# Shaping a nanobody against a phage muramidase

A protein surface that mixes hydrocarbon, charged side chains and exposed backbone poses an awkward chemical problem: a binder gains by covering the greasy parts, but must compensate each polar group that it strips of water. The target here, a muramidase (phage lysozyme), presented such a surface, built from helices and loops. The binder was a 125-residue nanobody, whose three recognition loops are called CDR1, CDR2 and CDR3.

Target sequence: MNYGLVSKQDARLYAEAVCDVIGHGKANAAVLLCVETAAAETLLGDYKDPTPTSAGTGLTQVDLGTFEWLRDKYKNSRYAPVLLNQLGIDLSRTVYAELRTSPLMAMLFCRLRYLAVSESIPATREARAAYWKKYYNTSAGKGTPQDYIDKCQRAGVDALFTQ

Starting nanobody: QVQLQESGGGLVQAGGSLRLSCAASGRTSIIYVIGWFRQAPGKEREFVAAIEWSGGSTKYVDSVKGRFTISRDNSKNTVYLEMNSLKPEDTAVYYCGAGLQPPRDYRLLQYAPYWGQGTQVTVSS

The predicted pose of the binder on its target:
Amino acid sequence: MNYGLVSKQDARLYAEAVCDVIGHGKANAAVLLCVETAAAETLLGDYKDPTPTSAGTGLTQVDLGTFEWLRDKYKNSRYAPVLLNQLGIDLSRTVYAELRTSPLMAMLFCRLRYLAVSESIPATREARAAYWKKYYNTSAGKGTPQDYIDKCQRAGVDALFTQ
Amino acid sequence: QVQLQESGGGLVQAGGSLRLSCAASGRTSIIYVIGWFRQAPGKEREFVAAIEWSGGSTKYVDSVKGRFTISRDNSKNTVYLEMNSLKPEDTAVYYCGAGLQPPRDYRLLQYAPYWGQGTQVTVSS
Repeated sequence: MNYGLVSKQDARLYAEAVCDVIGHGKANAAVLLCVETAAAETLLGDYKDPTPTSAGTGLTQVDLGTFEWLRDKYKNSRYAPVLLNQLGIDLSRTVYAELRTSPLMAMLFCRLRYLAVSESIPATREARAAYWKKYYNTSAGKGTPQDYIDKCQRAGVDALFTQ
Repeated sequence: QVQLQESGGGLVQAGGSLRLSCAASGRTSIIYVIGWFRQAPGKEREFVAAIEWSGGSTKYVDSVKGRFTISRDNSKNTVYLEMNSLKPEDTAVYYCGAGLQPPRDYRLLQYAPYWGQGTQVTVSS
């Protein structure tokens, strides 16, 4: 497994740790969305993009521009002291390279990307696939909503939530 | 999600030795680093030593360098703090904590999300 993820089950735990600070959304949808996004981007760490021109890095493939924007947006927010006190993360001192090797940091910036979206996180995987395409992958990205759904199935996301 | 249990504390004469253990259980694969901290009565909790979970890289506060050794058992989810040449100023409750990401400053491990209950070390003069 790539990007510091030892087990796919751990992806849920990292997402939960982040969402405990930032928010879970209705019916835990934020945890689902972050785990599904990691599946869509990297098959939960089974796929490492070998291309030197890859825009993103880490488990959730956040790019440098997005990282810097989110860090600057939230470093003085009400979340900053909670991230420090509950996870030991000083948001103002984070560096982009950490996303490559830390699943916690990759999930944090994935969650922060969706926090910046005013629309609520949808309840179904099909609606979340469109939401991911619109706000995360965007029109510039190569993925489709169907790719998101297929990669969630290939990565075994449902098994992580059915205890 | 991760549980930590310290053991090995006790009463020892100055110049003596103790070995503390920090046993981790639960989802230990998410642990990046284990750190030891200590707190004497009326004082702030202070960093003692840390070890990275997979790489084995170590850090120590200057006051314990050469006397304390932090290590991990490759076959177990246990971190050890071997304390030699103990001094009365080493008297404290020792806590282990587990961080989920590499810290930029090992003192930030004081804010780690998982902690043990602590074990008392008393060094008599």

All structures and outcomes below were computed, and none was verified by measurement. Each mutant was made from, and compared with, the best design at that point, called the baseline.

Mutant 1. Tyr32→Asn, in the binder's CDR1, diminished predicted affinity relative to the starting baseline. The mutation traded an aromatic ring for a short, polar amide. Neither design could be placed reliably on the target, so no particular contact could explain the decline, and tyrosine stayed.

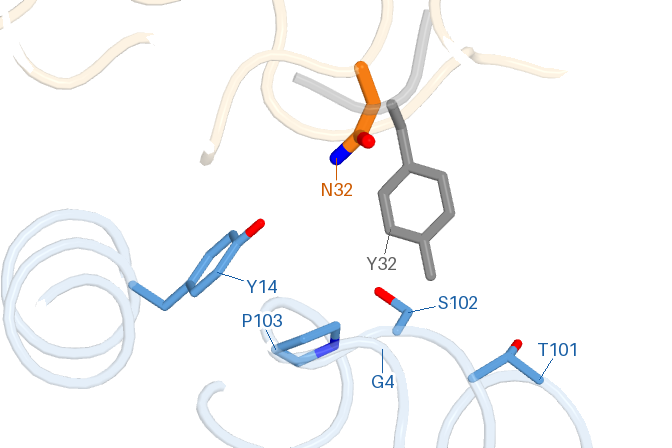
Binder Tyr32→Asn, with the old side chain in gray, the new one in orange, and target Gly4, Tyr14, Thr101, Ser102 and Pro103 in blue. In every panel, a dashed line is a polar contact in that particular model; a bond that most other predictions lack is treated as absent in the text.

Mutant 2. For Tyr111→Phe, in the binder's CDR3, the prediction was that binding went down. Phenylalanine kept the ring and removed only the hydroxyl. With the binding geometry uncertain before and after, that hydroxyl had no identifiable partner, and the mutation was dropped without a structural explanation.

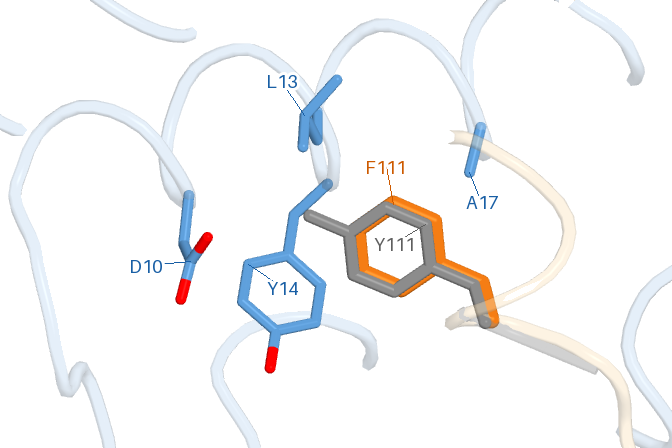
Binder Tyr111→Phe near target Asp10, Leu13, Tyr14 and Ala17, with the old binder laid onto the new pose.

Mutant 3. Swapped into the baseline, Tyr111→Leu impaired modelled binding. Leucine offered a branched hydrocarbon in place of a flat ring, but the nanobody still found no settled orientation. The cause remained unclear, and the starting design was kept.

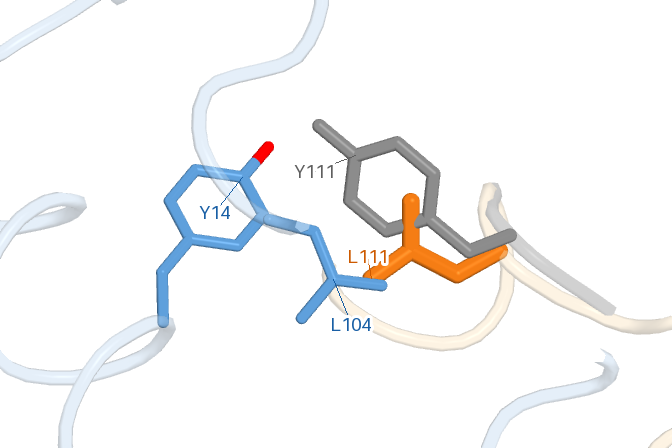
Binder Tyr111→Leu near target Tyr14 and Leu104, with the old binder superimposed on the new pose.

Mutant 4. With Tyr32→Trp in place, the binder was predicted to outperform the baseline by a wide margin. A well-defined complex appeared where there had been none, with the tryptophan resting against target Gly4 and Pro103 and hydrogen bonding to target Tyr14. Glycine leaves its backbone accessible and proline presents a nonpolar ring, both good partners for a broad aromatic face. The indole probably suited this spot because it combined such a face with an NH donor. This mutant became the baseline.

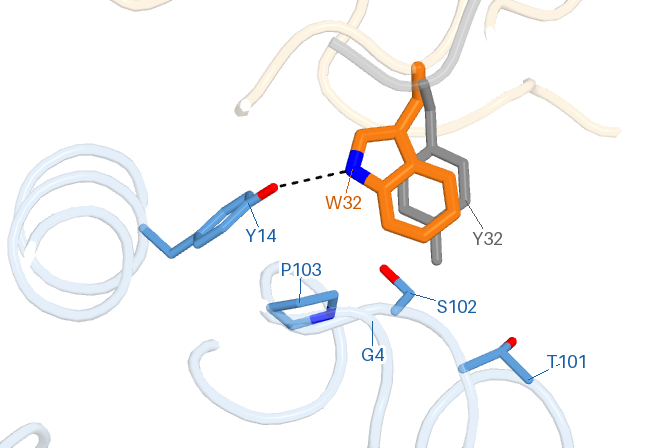
Binder Tyr32→Trp among target Gly4, Tyr14, Thr101, Ser102 and Pro103.

Mutant 5. Arg27→Thr, in CDR1, was computed to be highly detrimental to binding. The binder's arginine had formed a salt bridge with target Asp10 while lying along target Gln9 and Leu13. With threonine, the complex lost its definition. A short, neutral side chain presumably could replace neither the charge nor the reach, so Arg27 was retained.

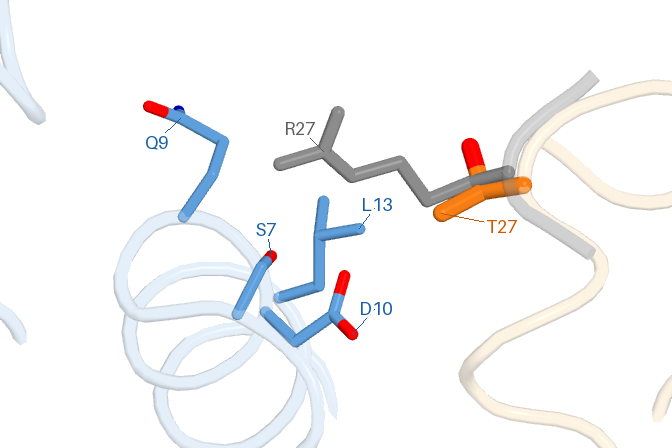
Binder Arg27→Thr beside target Ser7, Gln9, Asp10 and Leu13.

Mutant 6. Tyr111→Phe, now made in the Trp32 background, left predicted affinity about where it was. Both rings lay against target Leu84 and Asn85, suggesting that the hydroxyl added little in this complex. The same mutation had been unfavorable in the starting design, a reminder that an effect can depend on the surrounding sequence. The baseline kept Tyr111.

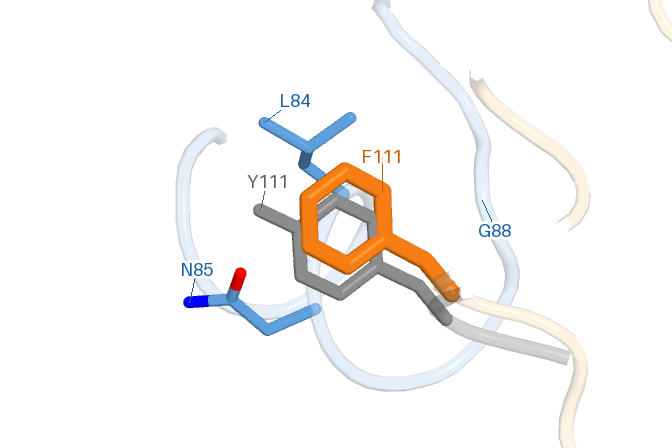
Binder Tyr111→Phe beside target Leu84, Asn85 and Gly88.

Mutant 7. The call for Ser29→Ala, in CDR1, was that predicted binding fell sharply. The binder's serine had touched target Val6 and hydrogen bonded to target Asp10, whereas the alanine mutant had no dependable placement. Only a hydroxyl was removed, so its bond to the carboxylate was probably important. Ser29 stayed.

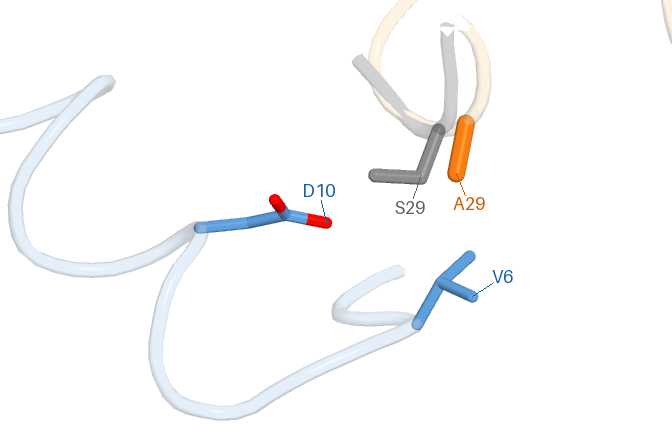
Binder Ser29→Ala near target Val6 and Asp10, with the mutant laid onto the earlier design's pose.

Mutant 8. Introduced into the baseline, Trp32→Thr severely impaired modelled binding. The arrangement in which the indole met target Gly4, Tyr14 and Pro103 gave way to an uncertain one. Threonine can donate a hydrogen bond, but it was probably too short to span those residues, and it was discarded.

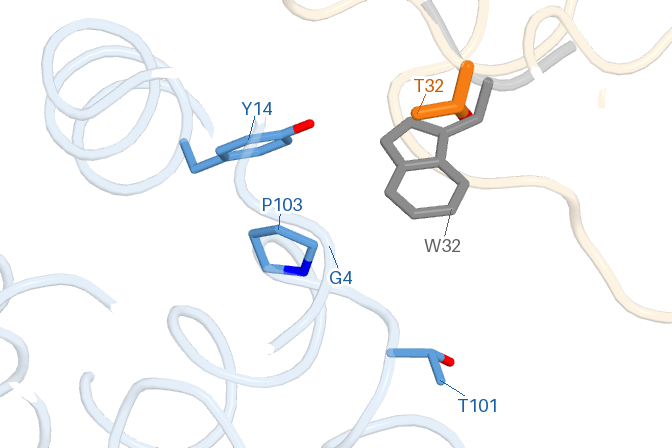
Binder Trp32→Thr with target Gly4, Tyr14, Thr101 and Pro103.

Mutant 9. Carrying Trp32→Ile, the binder was predicted to fall far below the baseline. Again, no convincing complex emerged. Isoleucine is strongly hydrophobic, but it had neither a flat face for target Gly4 and Pro103 nor a side-chain donor for target Tyr14. Greasiness alone seemed insufficient, and tryptophan remained.

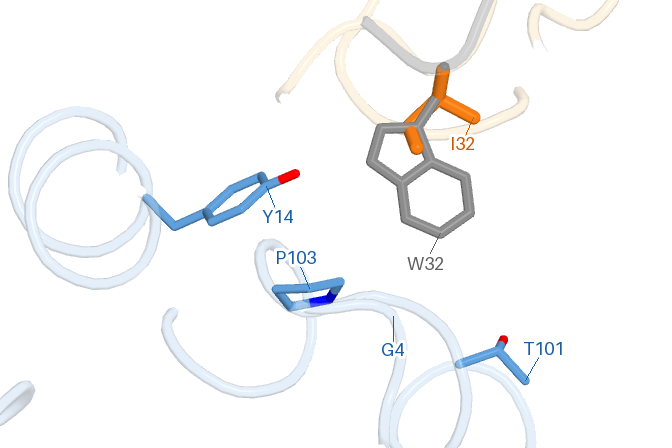
Binder Trp32→Ile with target Gly4, Tyr14, Thr101 and Pro103, the mutant overlaid on the earlier design's pose.

Mutant 10. Tyr111→His was computed to be roughly neutral for binding. The smaller, more polar imidazole sat against target Leu84 and Asn85, as tyrosine had. Together with the phenylalanine result in this background, that suggested a contact tolerant of different flat rings. Histidine was not carried forward.

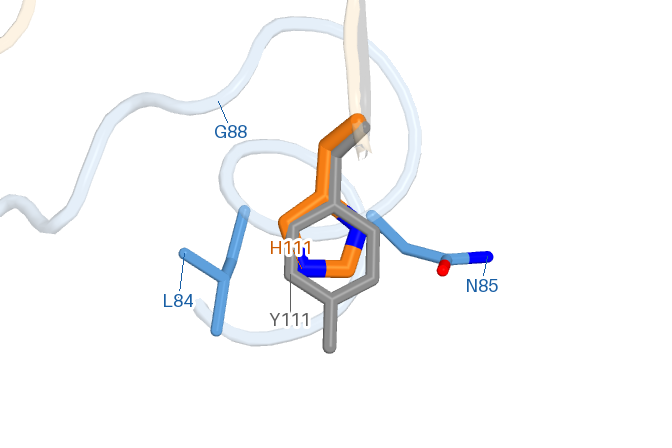
Binder Tyr111→His beside target Leu84, Asn85 and Gly88.

Mutant 11. Gln101→Tyr, in the binder's CDR3, improved predicted affinity over the baseline. Glutamine had hydrogen bonded to target Ser102 and leaned on target Leu104 and Met105. Tyrosine gave up that bond but kept both nonpolar neighbors, added packing against target Gly88 and Ile89, and hydrogen bonded to the Gly88 backbone. The ring probably covered this largely hydrophobic patch better while delivering a polar tip to the main chain. Tyr101 joined Trp32 in the baseline.

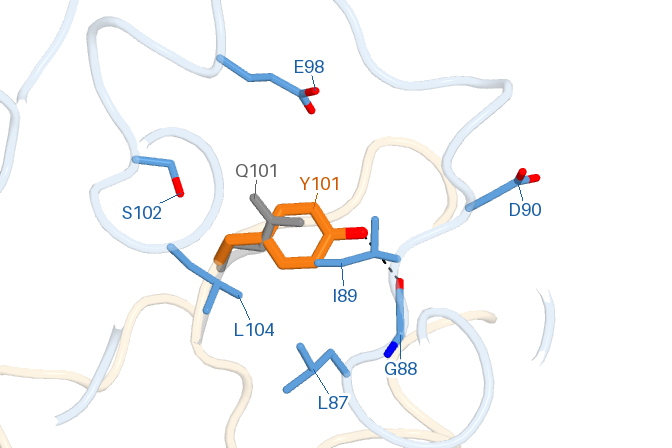
Binder Gln101→Tyr among target Leu87, Gly88, Ile89, Asp90, Glu98, Ser102 and Leu104.

Mutant 12. For Leu100→Tyr, next door in CDR3, the prediction was a steep drop in binding. The binder's leucine had made a hydrophobic contact with target Leu104, but the tyrosine mutant could not be positioned with confidence. A longer, rigid side chain may have crowded the site or buried an unpartnered hydroxyl, although the contacts established neither explanation. Leu100 was kept.

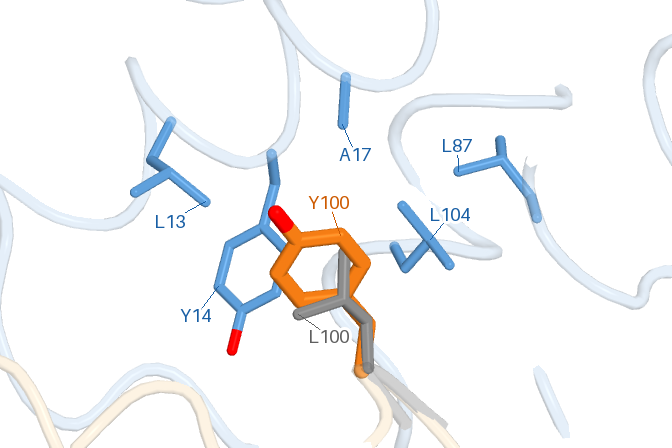
Binder Leu100→Tyr among target Leu13, Tyr14, Ala17, Leu87 and Leu104.

Mutant 13. Swapped into the baseline's CDR2, Ser54→Arg boosted modelled binding. Serine had made no persistent contact with the target, whereas arginine hydrogen bonded to the backbone of target Gly4, a residue also touched by binder Trp32. No salt bridge appeared, so the gain probably came from having a donor long enough to reach the main chain. Arg54 was carried forward with Trp32 and Tyr101.

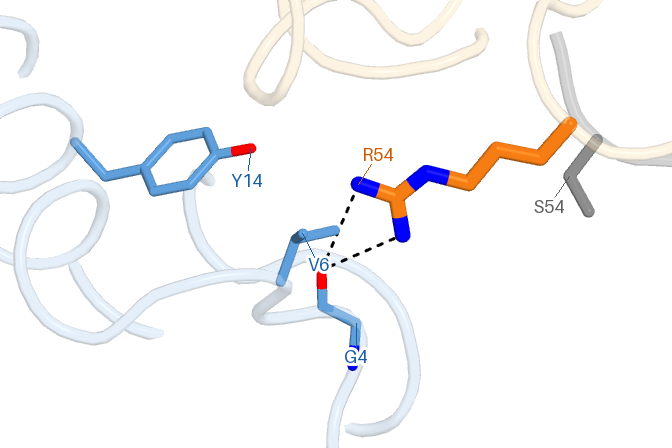
Binder Ser54→Arg near target Gly4, Val6 and Tyr14.

Mutant 14. With Trp32→Met in place, the binder was predicted to underperform the baseline badly. Methionine only grazed target Gly4, Tyr14, Thr101 and Pro103, where tryptophan had provided packing and a hydrogen bond. The backbone of binder Ile30 picked up a hydrogen bond to target Tyr14, but binder Arg54 lost its bond to the target Gly4 backbone. A flexible thioether apparently could not stand in for the rigid indole, and the disturbance reached a second loop. The baseline kept Trp32.

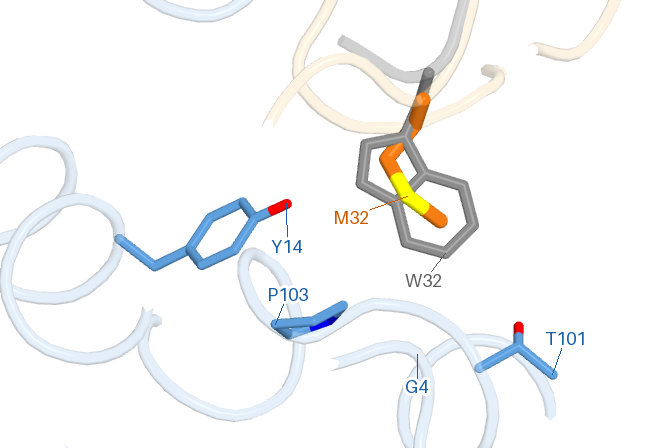
Binder Trp32→Met with target Gly4, Tyr14, Thr101 and Pro103.

Mutant 15. Tyr101→Pro was computed to be strongly detrimental to binding. The binder's tyrosine had linked target Gly88 and Ile89 with target Leu104 and Met105, and with proline no reliable binding mode remained. Proline lacked the reach and hydrogen-bonding ability of both tyrosine and glutamine, and its constrained backbone may also have distorted CDR3. The mutation was rejected.

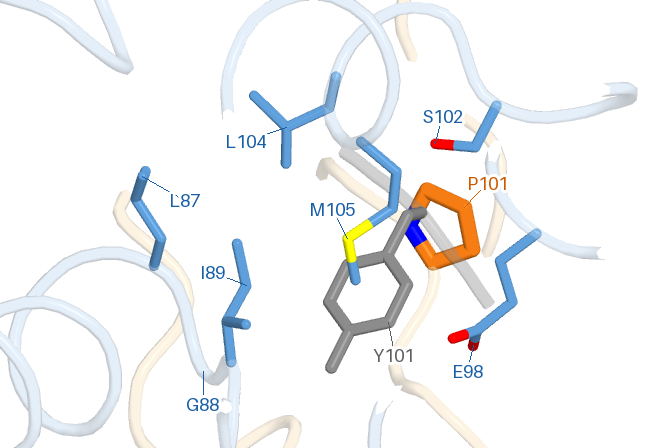
Binder Tyr101→Pro near target Gly88, Ile89, Ser102, Leu104 and Met105, with the mutant laid onto the earlier design's pose.

The best design overall was mutant 13, carrying Tyr32→Trp + Ser54→Arg + Gln101→Tyr. It was predicted to bind far better than the starting nanobody, through a confidently modelled interface.

Final nanobody: QVQLQESGGGLVQAGGSLRLSCAASGRTSIIWVIGWFRQAPGKEREFVAAIEWRGGSTKYVDSVKGRFTISRDNSKNTVYLEMNSLKPEDTAVYYCGAGLYPPRDYRLLQYAPYWGQGTQVTVSS

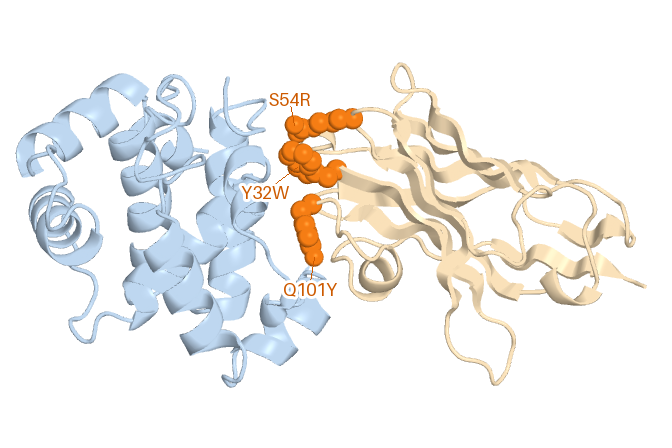
The whole final complex, with the target in pale blue, the binder in pale orange, and binder Trp32, Arg54 and Tyr101 as orange spheres.

In CDR1, the predictions favored a broad aromatic side chain with a hydrogen-bond donor at binder position 32, facing target Gly4, Tyr14 and Pro103. Of the six residues examined there, only tryptophan served. They also favored a long cation at position 27 and a small hydroxyl at position 29, both engaging target Asp10. In CDR2, they preferred a long donor at position 54 that could reach the target Gly4 backbone.

In CDR3, the predictions favored an aliphatic leucine at binder position 100 against target Leu104, and a ring with a polar tip at position 101 extending to target Gly88. Position 111 accepted tyrosine, phenylalanine or histidine once Trp32 was present. Other contacts were modelled but never tested by mutation: binder Arg104 hydrogen bonded to the backbone of target Arg93 and touched target Val95, binder Asp105 formed a salt bridge with that same Arg93, and binder Ile30, back in CDR1, covered target Asp10, Leu13 and Tyr14.

The changes to avoid, according to these predictions, were shrinking binder Trp32, removing either polar partner of target Asp10, enlarging binder Leu100 to tyrosine, and placing proline at binder position 101.